Student: Which surface does this nanobody cover on its target, a bacterial GNAT family N-acetyltransferase?

The target sequence: MKQYRIDELRPKDHEEIKAYFEERFGSSQMEGVYWIPLDPDLLDEVQAAHAECQPFYFAVVLQPTTISFEFLIRTRNRVRCDCIRYANDAQRDSIIHFADSIFETLKILT

The starting nanobody: QVQLQESGGGLVQAGGSLRLSCAASGSISSNAMMGWYRQAPGKQREFVAISTRQSADYAGSVKGRFTISRDNAKNTVYLQMNSLEPEDTAVYYCNVWQRNVFYWGQGTQVTVSA

Predicted starting complex, target first:
Amino acid sequence: MKQYRIDELRPKDHEEIKAYFEERFGSSQMEGVYWIPLDPDLLDEVQAAHAECQPFYFAVVLQPTTISFEFLIRTRNRVRCDCIRYANDAQRDSIIHFADSIFETLKILT
Amino acid sequence: QVQLQESGGGLVQAGGSLRLSCAASGSISSNAMMGWYRQAPGKQREFVAISTRQSADYAGSVKGRFTISRDNAKNTVYLQMNSLEPEDTAVYYCNVWQRNVFYWGQGTQVTVSA
Repeated sequence: MKQYRIDELRPKDHEEIKAYFEERFGSSQMEGVYWIPLDPDLLDEVQAAHAECQPFYFAVVLQPTTISFEFLIRTRNRVRCDCIRYANDAQRDSIIHFADSIFETLKILT
Repeated sequence: QVQLQESGGGLVQAGGSLRLSCAASGSISSNAMMGWYRQAPGKQREFVAISTRQSADYAGSVKGRFTISRDNAKNTVYLQMNSLEPEDTAVYYCNVWQRNVFYWGQGTQVTVSA
């Protein structure tokens, strides 16, 4: 799986999600893209060893009617590196839990 | 729970420096990230800097002028702000990121006069 995606957001849902992310992660840098710090307790062995690449992030892509939580783990400090890879099972479950807790907080039906 | 105590804000002339401090208490993971955000009047809160145990990342607007550092034994993060400009005027918030939760401080005012 490359992403956790929710379709058919209502305009109210989109507005509330955008406010939630901007308050906590700042204004989007491009095209509704937010960089979310990956839980540092969940770094894999390669990511933990690559101190110079930290922090690690996953992206959230917010569009008018969809939101996608990307499973590609990346860093701002490198374009190419072995530490840039898709989430393992624990990291993926954490990203999904992060998404679901936001939907519960904002009372968004999924 | 995590509680955050900020200090070091104040009034300074353009070109000057300030050093902000933030002590975290409570249940802090050894791998928690600690950082700084700011909010100017009439604007949204924006990222300034974040520190892991071993590395740091910065917003482009402050890179080269601001330095984040931390004392892991004291769970304290610092922001050294040099070459301050009036545009740096904001309430600065300390934060801790762990286990998919942000914890926020109360904020400290930084005012940079021309």

Tutor: It covers a patch running from the target's helical Arg24 and Phe25, across Pro37 to Asp41, to Gln54, Pro55 and Arg76, with Ser94 and Phe98 on another helix. Numbering is sequential along each chain, not an antibody scheme. All structures and outcomes here come from computation, not from an assay.

Student: Is the binder's Ala32 to Asp, with Ser55 to Leu, an improvement or a regression?

Tutor: A large predicted regression. Ala32 in CDR1 has no stable contact, while Ser55 in CDR2 hydrogen-bonds to the backbone of target Gln54. Leucine lacks that hydroxyl, but the variant has no reliable placement, and neither mutation can be singled out.

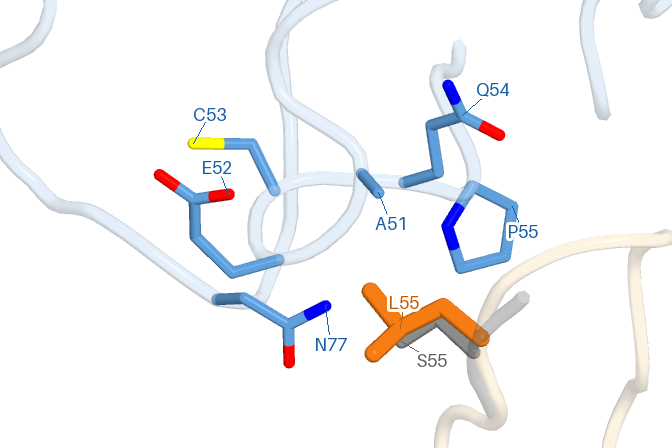
Ser55 to Leu near target Ala51, Gln54 and Pro55, with the old side chain gray, the new one orange and target residues blue. Each close-up shows one of several predicted models, with close polar atoms joined by dashes; the text counts only contacts that most of the models share.

Student: Would you keep or drop Ser55 to Gly alone?

Tutor: Drop it; predicted binding suffers badly. The model again cannot place the binder confidently, suggesting that this parent sequence depends on serine's hold on target Gln54.

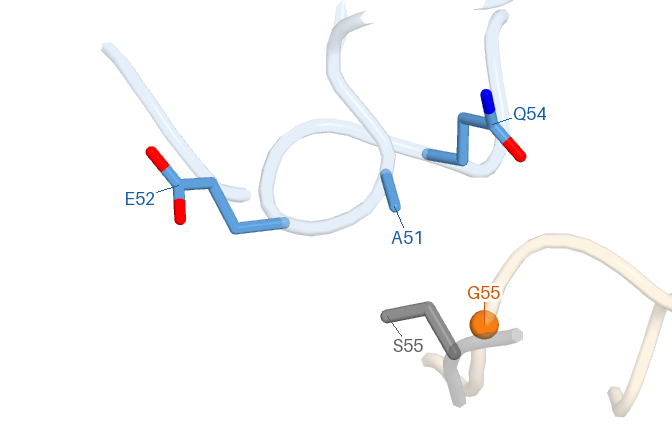
Ser55 to Gly near target Ala51, Glu52 and Gln54.

Student: Would Ser29 to Tyr with Asn100 to Arg raise or lower binding?

Tutor: Lower it, by prediction. Ser29 only grazes target Asp41, whereas Asn100 in CDR3 hydrogen-bonds to target Ser94 and rests against Phe98. Arginine may be too long there, but the pose is uncertain and the tyrosine could also be responsible.

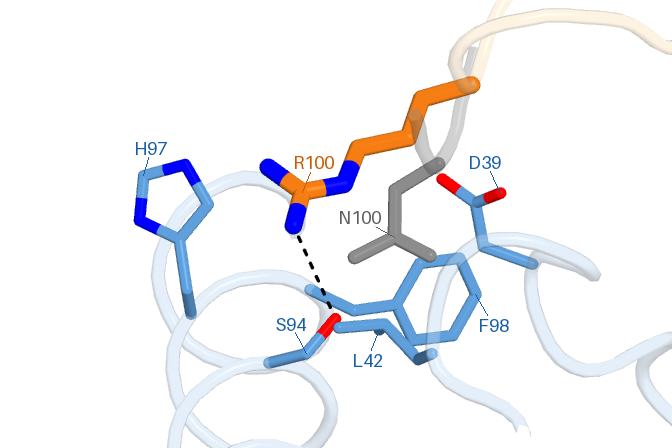
Asn100 to Arg near target Asp39, Ser94 and Phe98.

Student: Is Phe102 to Leu harmful or helpful?

Tutor: Roughly neutral in the model. This CDR3 phenylalanine lies against target Arg24 and Phe25, and leucine retains only Arg24. The contact between rings seems dispensable, though the parent sequence stays as it is.

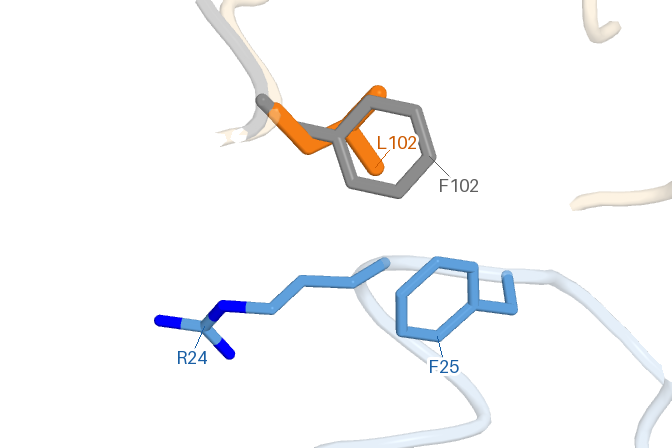
Phe102 to Leu beside target Arg24 and Phe25.

Student: How does Ile50 to Trp compare with the parent sequence?

Tutor: It is a predicted improvement and carries forward. Ile50 in CDR2 scarcely reaches target Pro37, Pro55 and Tyr57, while tryptophan packs against Pro37. Its broad ring probably fills spare room and suits proline's nonpolar face. Binder Trp97 also gains target Ile36, although binder Gln44 loses its hydrogen bond to target Ser27.

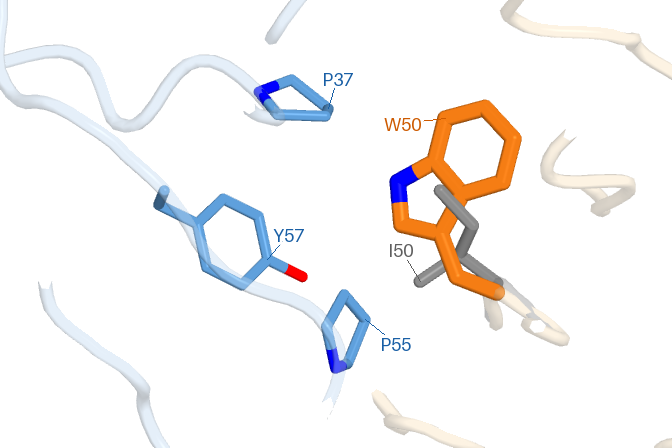
Ile50 to Trp near target Pro37, Pro55 and Tyr57.

Student: Would you keep Ser29 to Tyr together with Asn31 to Pro?

Tutor: No; expected binding falls sharply. In this parent sequence both CDR1 residues hydrogen-bond to target Asp41, and Asn31 also touches Pro40. Neither replacement holds a lasting contact, and binder Trp97 loses its packing on target Pro37. A new salt bridge from binder Arg53 to Asp41 apparently cannot compensate.

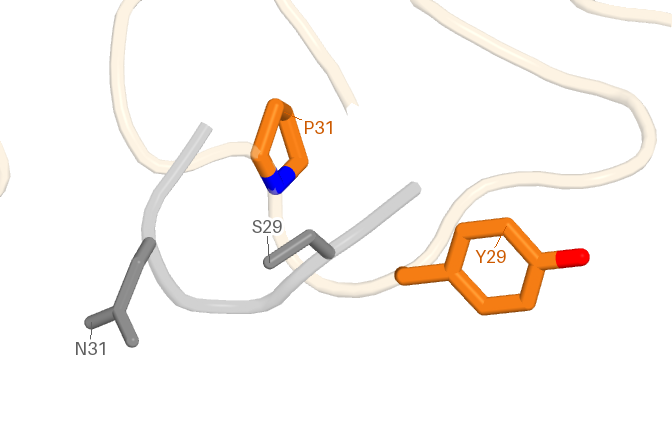
Asn31 to Pro and Ser29 to Tyr, with the old binder overlaid on the new pose and no target residue near enough to draw.

Student: Which way would Gln54 to Gly with Asn100 to Ser move binding?

Tutor: Far down, the model predicts. Binder Gln54 packs against target Ala51, which glycine only brushes. Ser100 still hydrogen-bonds to target Ser94 and adds a backbone bond to Asp39, but loses Phe98 and the Ser94 backbone. Either shortening could be costly.

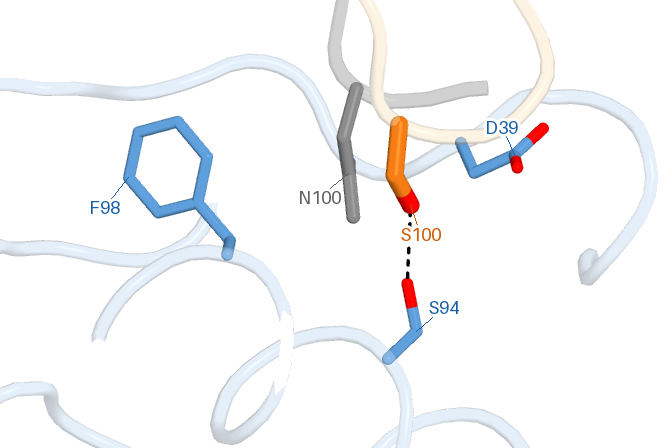
Asn100 to Ser near target Asp39, Ser94 and Phe98.

Student: Does Asn31 to Tyr with Phe102 to Tyr help or harm the complex?

Tutor: It is predicted to be very harmful. Tyr31 still lies against target Pro40 and Asp41 but loses the hydrogen bond to the latter. Tyr102 preserves the Arg24 and Phe25 contacts, while binder Trp97 loses target Ile36. The missing hydrogen bond is a plausible cause, though not an isolated one.

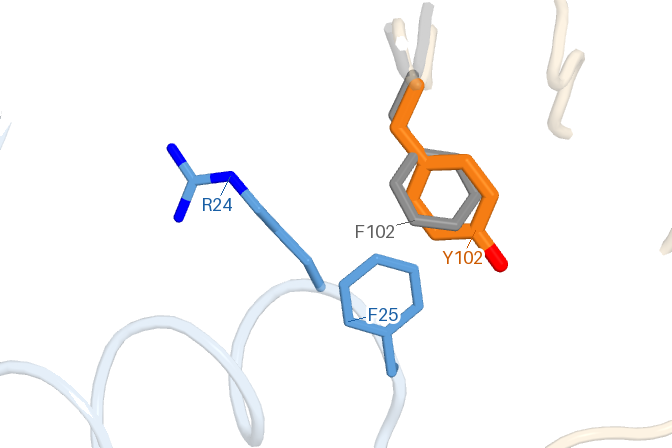
Phe102 to Tyr beside target Arg24 and Phe25.

Student: Is Ser55 to Gly an improvement or a regression with Trp50 present?

Tutor: A predicted improvement, and it joins the parent sequence. Here serine hydrogen-bonds to the backbone of target Ala51 instead of Gln54. Glycine hardly touches either, but the backbone of binder Ala56 gains a hydrogen bond to target Asn77. Perhaps Trp50 supplies enough support for a more flexible loop to settle. The same mutation fares badly without Trp50, so context matters.

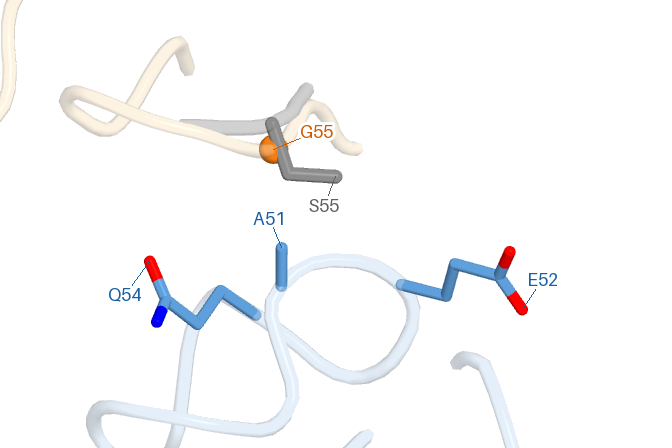
Ser55 to Gly beside target Ala51, Glu52 and Gln54.

Student: Keep or drop Tyr58 to Trp?

Tutor: Drop it; computed binding weakens. Binder Tyr58 hydrogen-bonds through its backbone to target Arg76. With tryptophan, that bond and the link from Ala56 to target Asn77 disappear, so the larger ring may displace this stretch of CDR2.

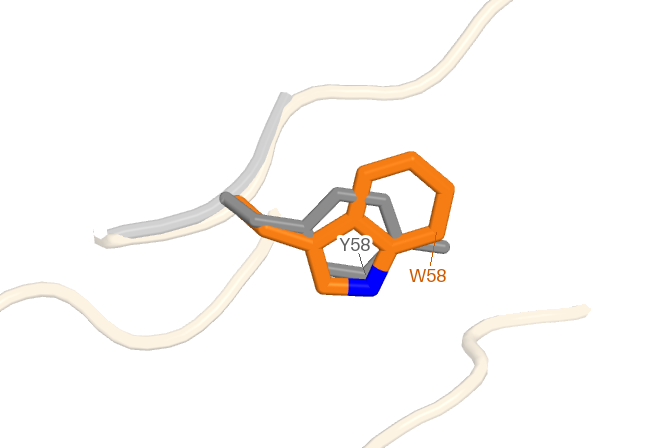
Tyr58 to Trp, with no target residue near enough to draw.

Student: Should Gly55 to Tyr with Asp57 to Ser raise or lower binding?

Tutor: Predicted binding drops steeply, with no dependable pose. Binder Asp57 forms a salt bridge with target Arg76, hydrogen-bonds to Tyr57 and touches Pro55. Serine removes the charge, while tyrosine adds bulk where glycine just skims the target. Either could account for it.

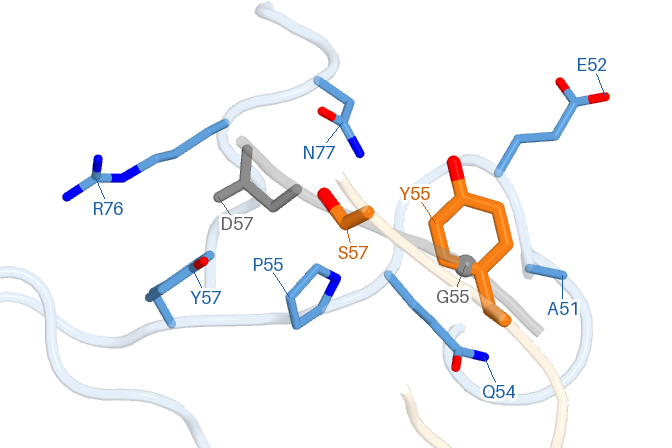
Asp57 to Ser and Gly55 to Tyr near target Gln54, Pro55, Tyr57 and Arg76.

Student: Is Asn100 to Gly helpful or harmful?

Tutor: Very harmful, by prediction. Asparagine's hydrogen bonds to target Ser94 and its packing on Phe98 vanish, leaving a faint touch on Asp39. Binder Trp97 also loses target Phe25, and Phe102 trades Arg24 for Pro37. This lone mutation suggests that the amide helps position CDR3.

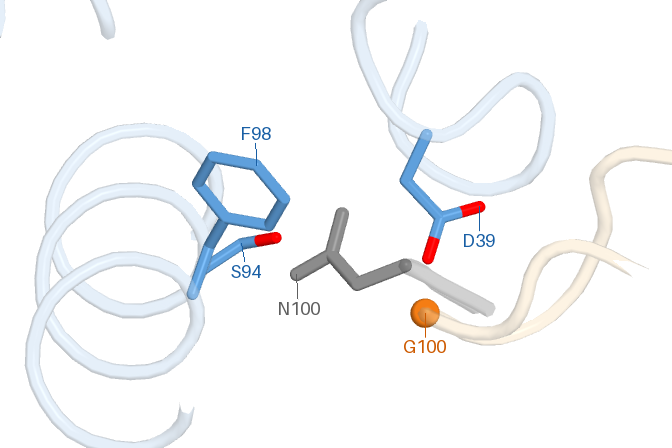
Asn100 to Gly near target Asp39, Ser94 and Phe98.

Student: Does Thr52 to Leu improve on the parent sequence?

Tutor: No, it is a large modelled regression. Both side chains pack against target Gln54 and Pro55, but only threonine hydrogen-bonds to Gln54. Binder Trp50, Ala56 and Asp57 lose contacts too, so a small polar residue probably keeps CDR2 seated.

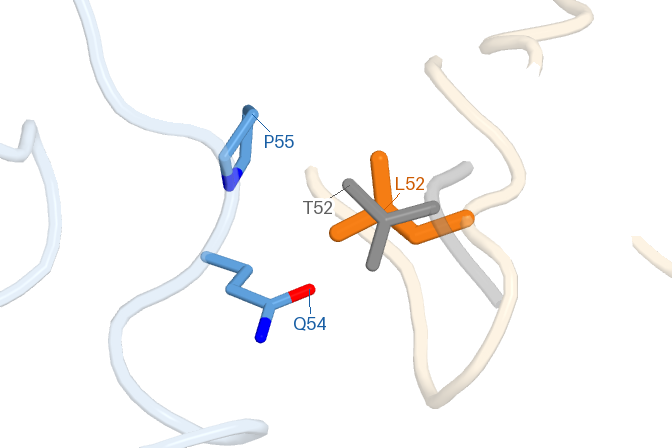
Thr52 to Leu beside target Gln54 and Pro55.

Student: Would you keep Ala56 to Phe?

Tutor: Either way; predicted binding is about level, and the parent sequence retains alanine. The backbone bond to target Asn77 persists and another forms with the backbone of target Gln54, but the ring finds no packing partner.

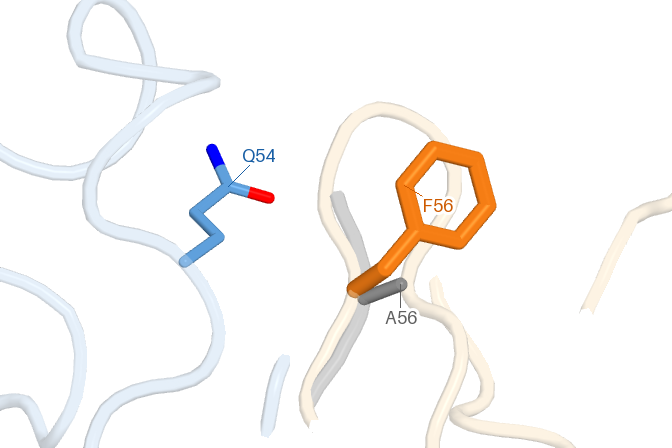
Ala56 to Phe near target Gln54.

Student: Would Ala56 to Leu raise or lower binding?

Tutor: Lower it, the model suggests. The backbone bond to target Asn77 survives, so the contacts do not explain the loss. Size alone cannot either, since phenylalanine is tolerated.

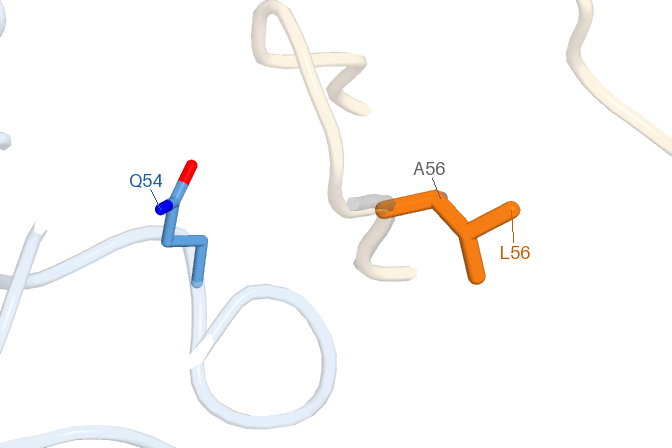
Ala56 to Leu near target Gln54.

Student: Is Trp97 to Val with Asn100 to Thr harmful or helpful?

Tutor: Severely harmful in the prediction, leaving no trustworthy pose. Binder Trp97 spans target Phe25, Ile36, Pro37 and Phe98 and hydrogen-bonds to the Pro37 backbone. Valine has neither that reach nor a side-chain donor. Threonine may also disturb the hold on target Ser94, so the causes remain entangled.

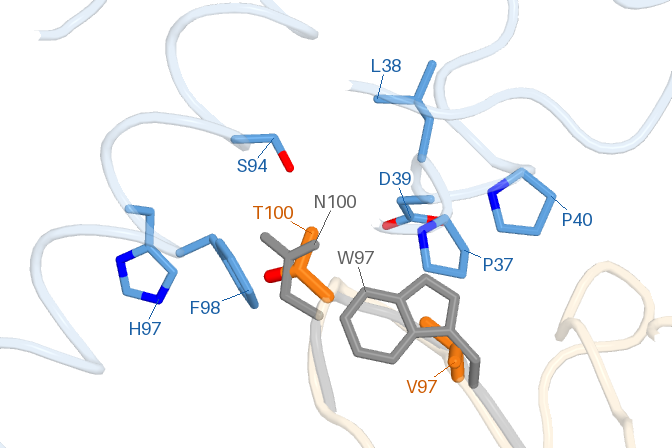
Trp97 to Val and Asn100 to Thr near target Pro37, Ser94 and Phe98.

Student: Is Arg99 to Lys with Phe102 to Leu an improvement or a regression?

Tutor: A predicted improvement, and both carry forward. Lysine preserves arginine's salt bridge to target Asp41, while leucine keeps Arg24 and gives up Phe25. These contacts do not explain the gain. Leucine alone is neutral in the starting design, but lysine is never tried alone, so the credit stays with the pair.

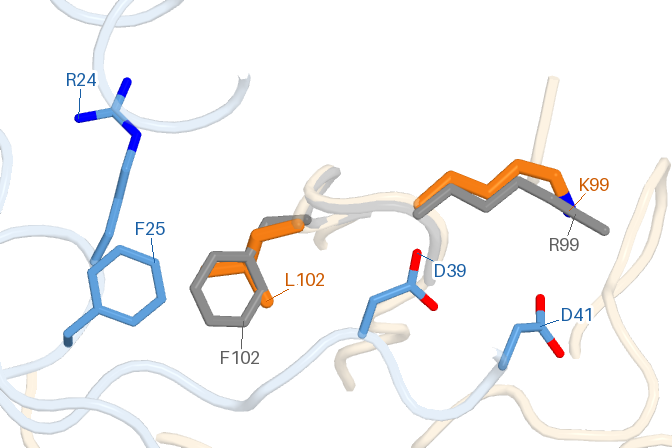
Phe102 to Leu and Arg99 to Lys near target Arg24, Phe25, Asp39 and Asp41.

Student: Which design comes out best overall?

Tutor: The one carrying Trp50, Gly55, Lys99 and Leu102. Its modelled interface is confident, and its predicted binding is far better than at the start.

Its sequence: QVQLQESGGGLVQAGGSLRLSCAASGSISSNAMMGWYRQAPGKQREFVAWSTRQGADYAGSVKGRFTISRDNAKNTVYLQMNSLEPEDTAVYYCNVWQKNVLYWGQGTQVTVSA

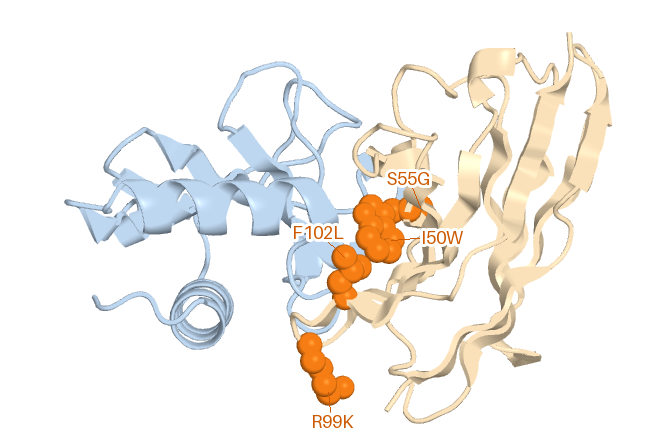
The final complex, with the target pale blue, the binder pale orange and side chains that differ from the start as orange spheres.

Student: So what does this target want from a binder?

Tutor: The predictions favor broad aromatic rings around target Pro37, supplied by binder Trp50 and Trp97, although Trp97 is never changed alone. They favor compact polar side chains nearby: Thr52 for target Gln54, and Asn100 for target Ser94 and Phe98. Less directly, they support hydrogen-bond donors at binder positions 29 and 31 and a positive charge at 99, all facing target Asp41, plus a negative charge at 57 for target Arg76.

Glycine suits binder position 55 once Trp50 is present, and position 102 accepts leucine against target Arg24. The predictions argue against removing the polar groups at binder positions 52 and 100, placing leucine at 56, or placing tryptophan at 58, where the backbone bonds to target Arg76 and Asn77 are lost.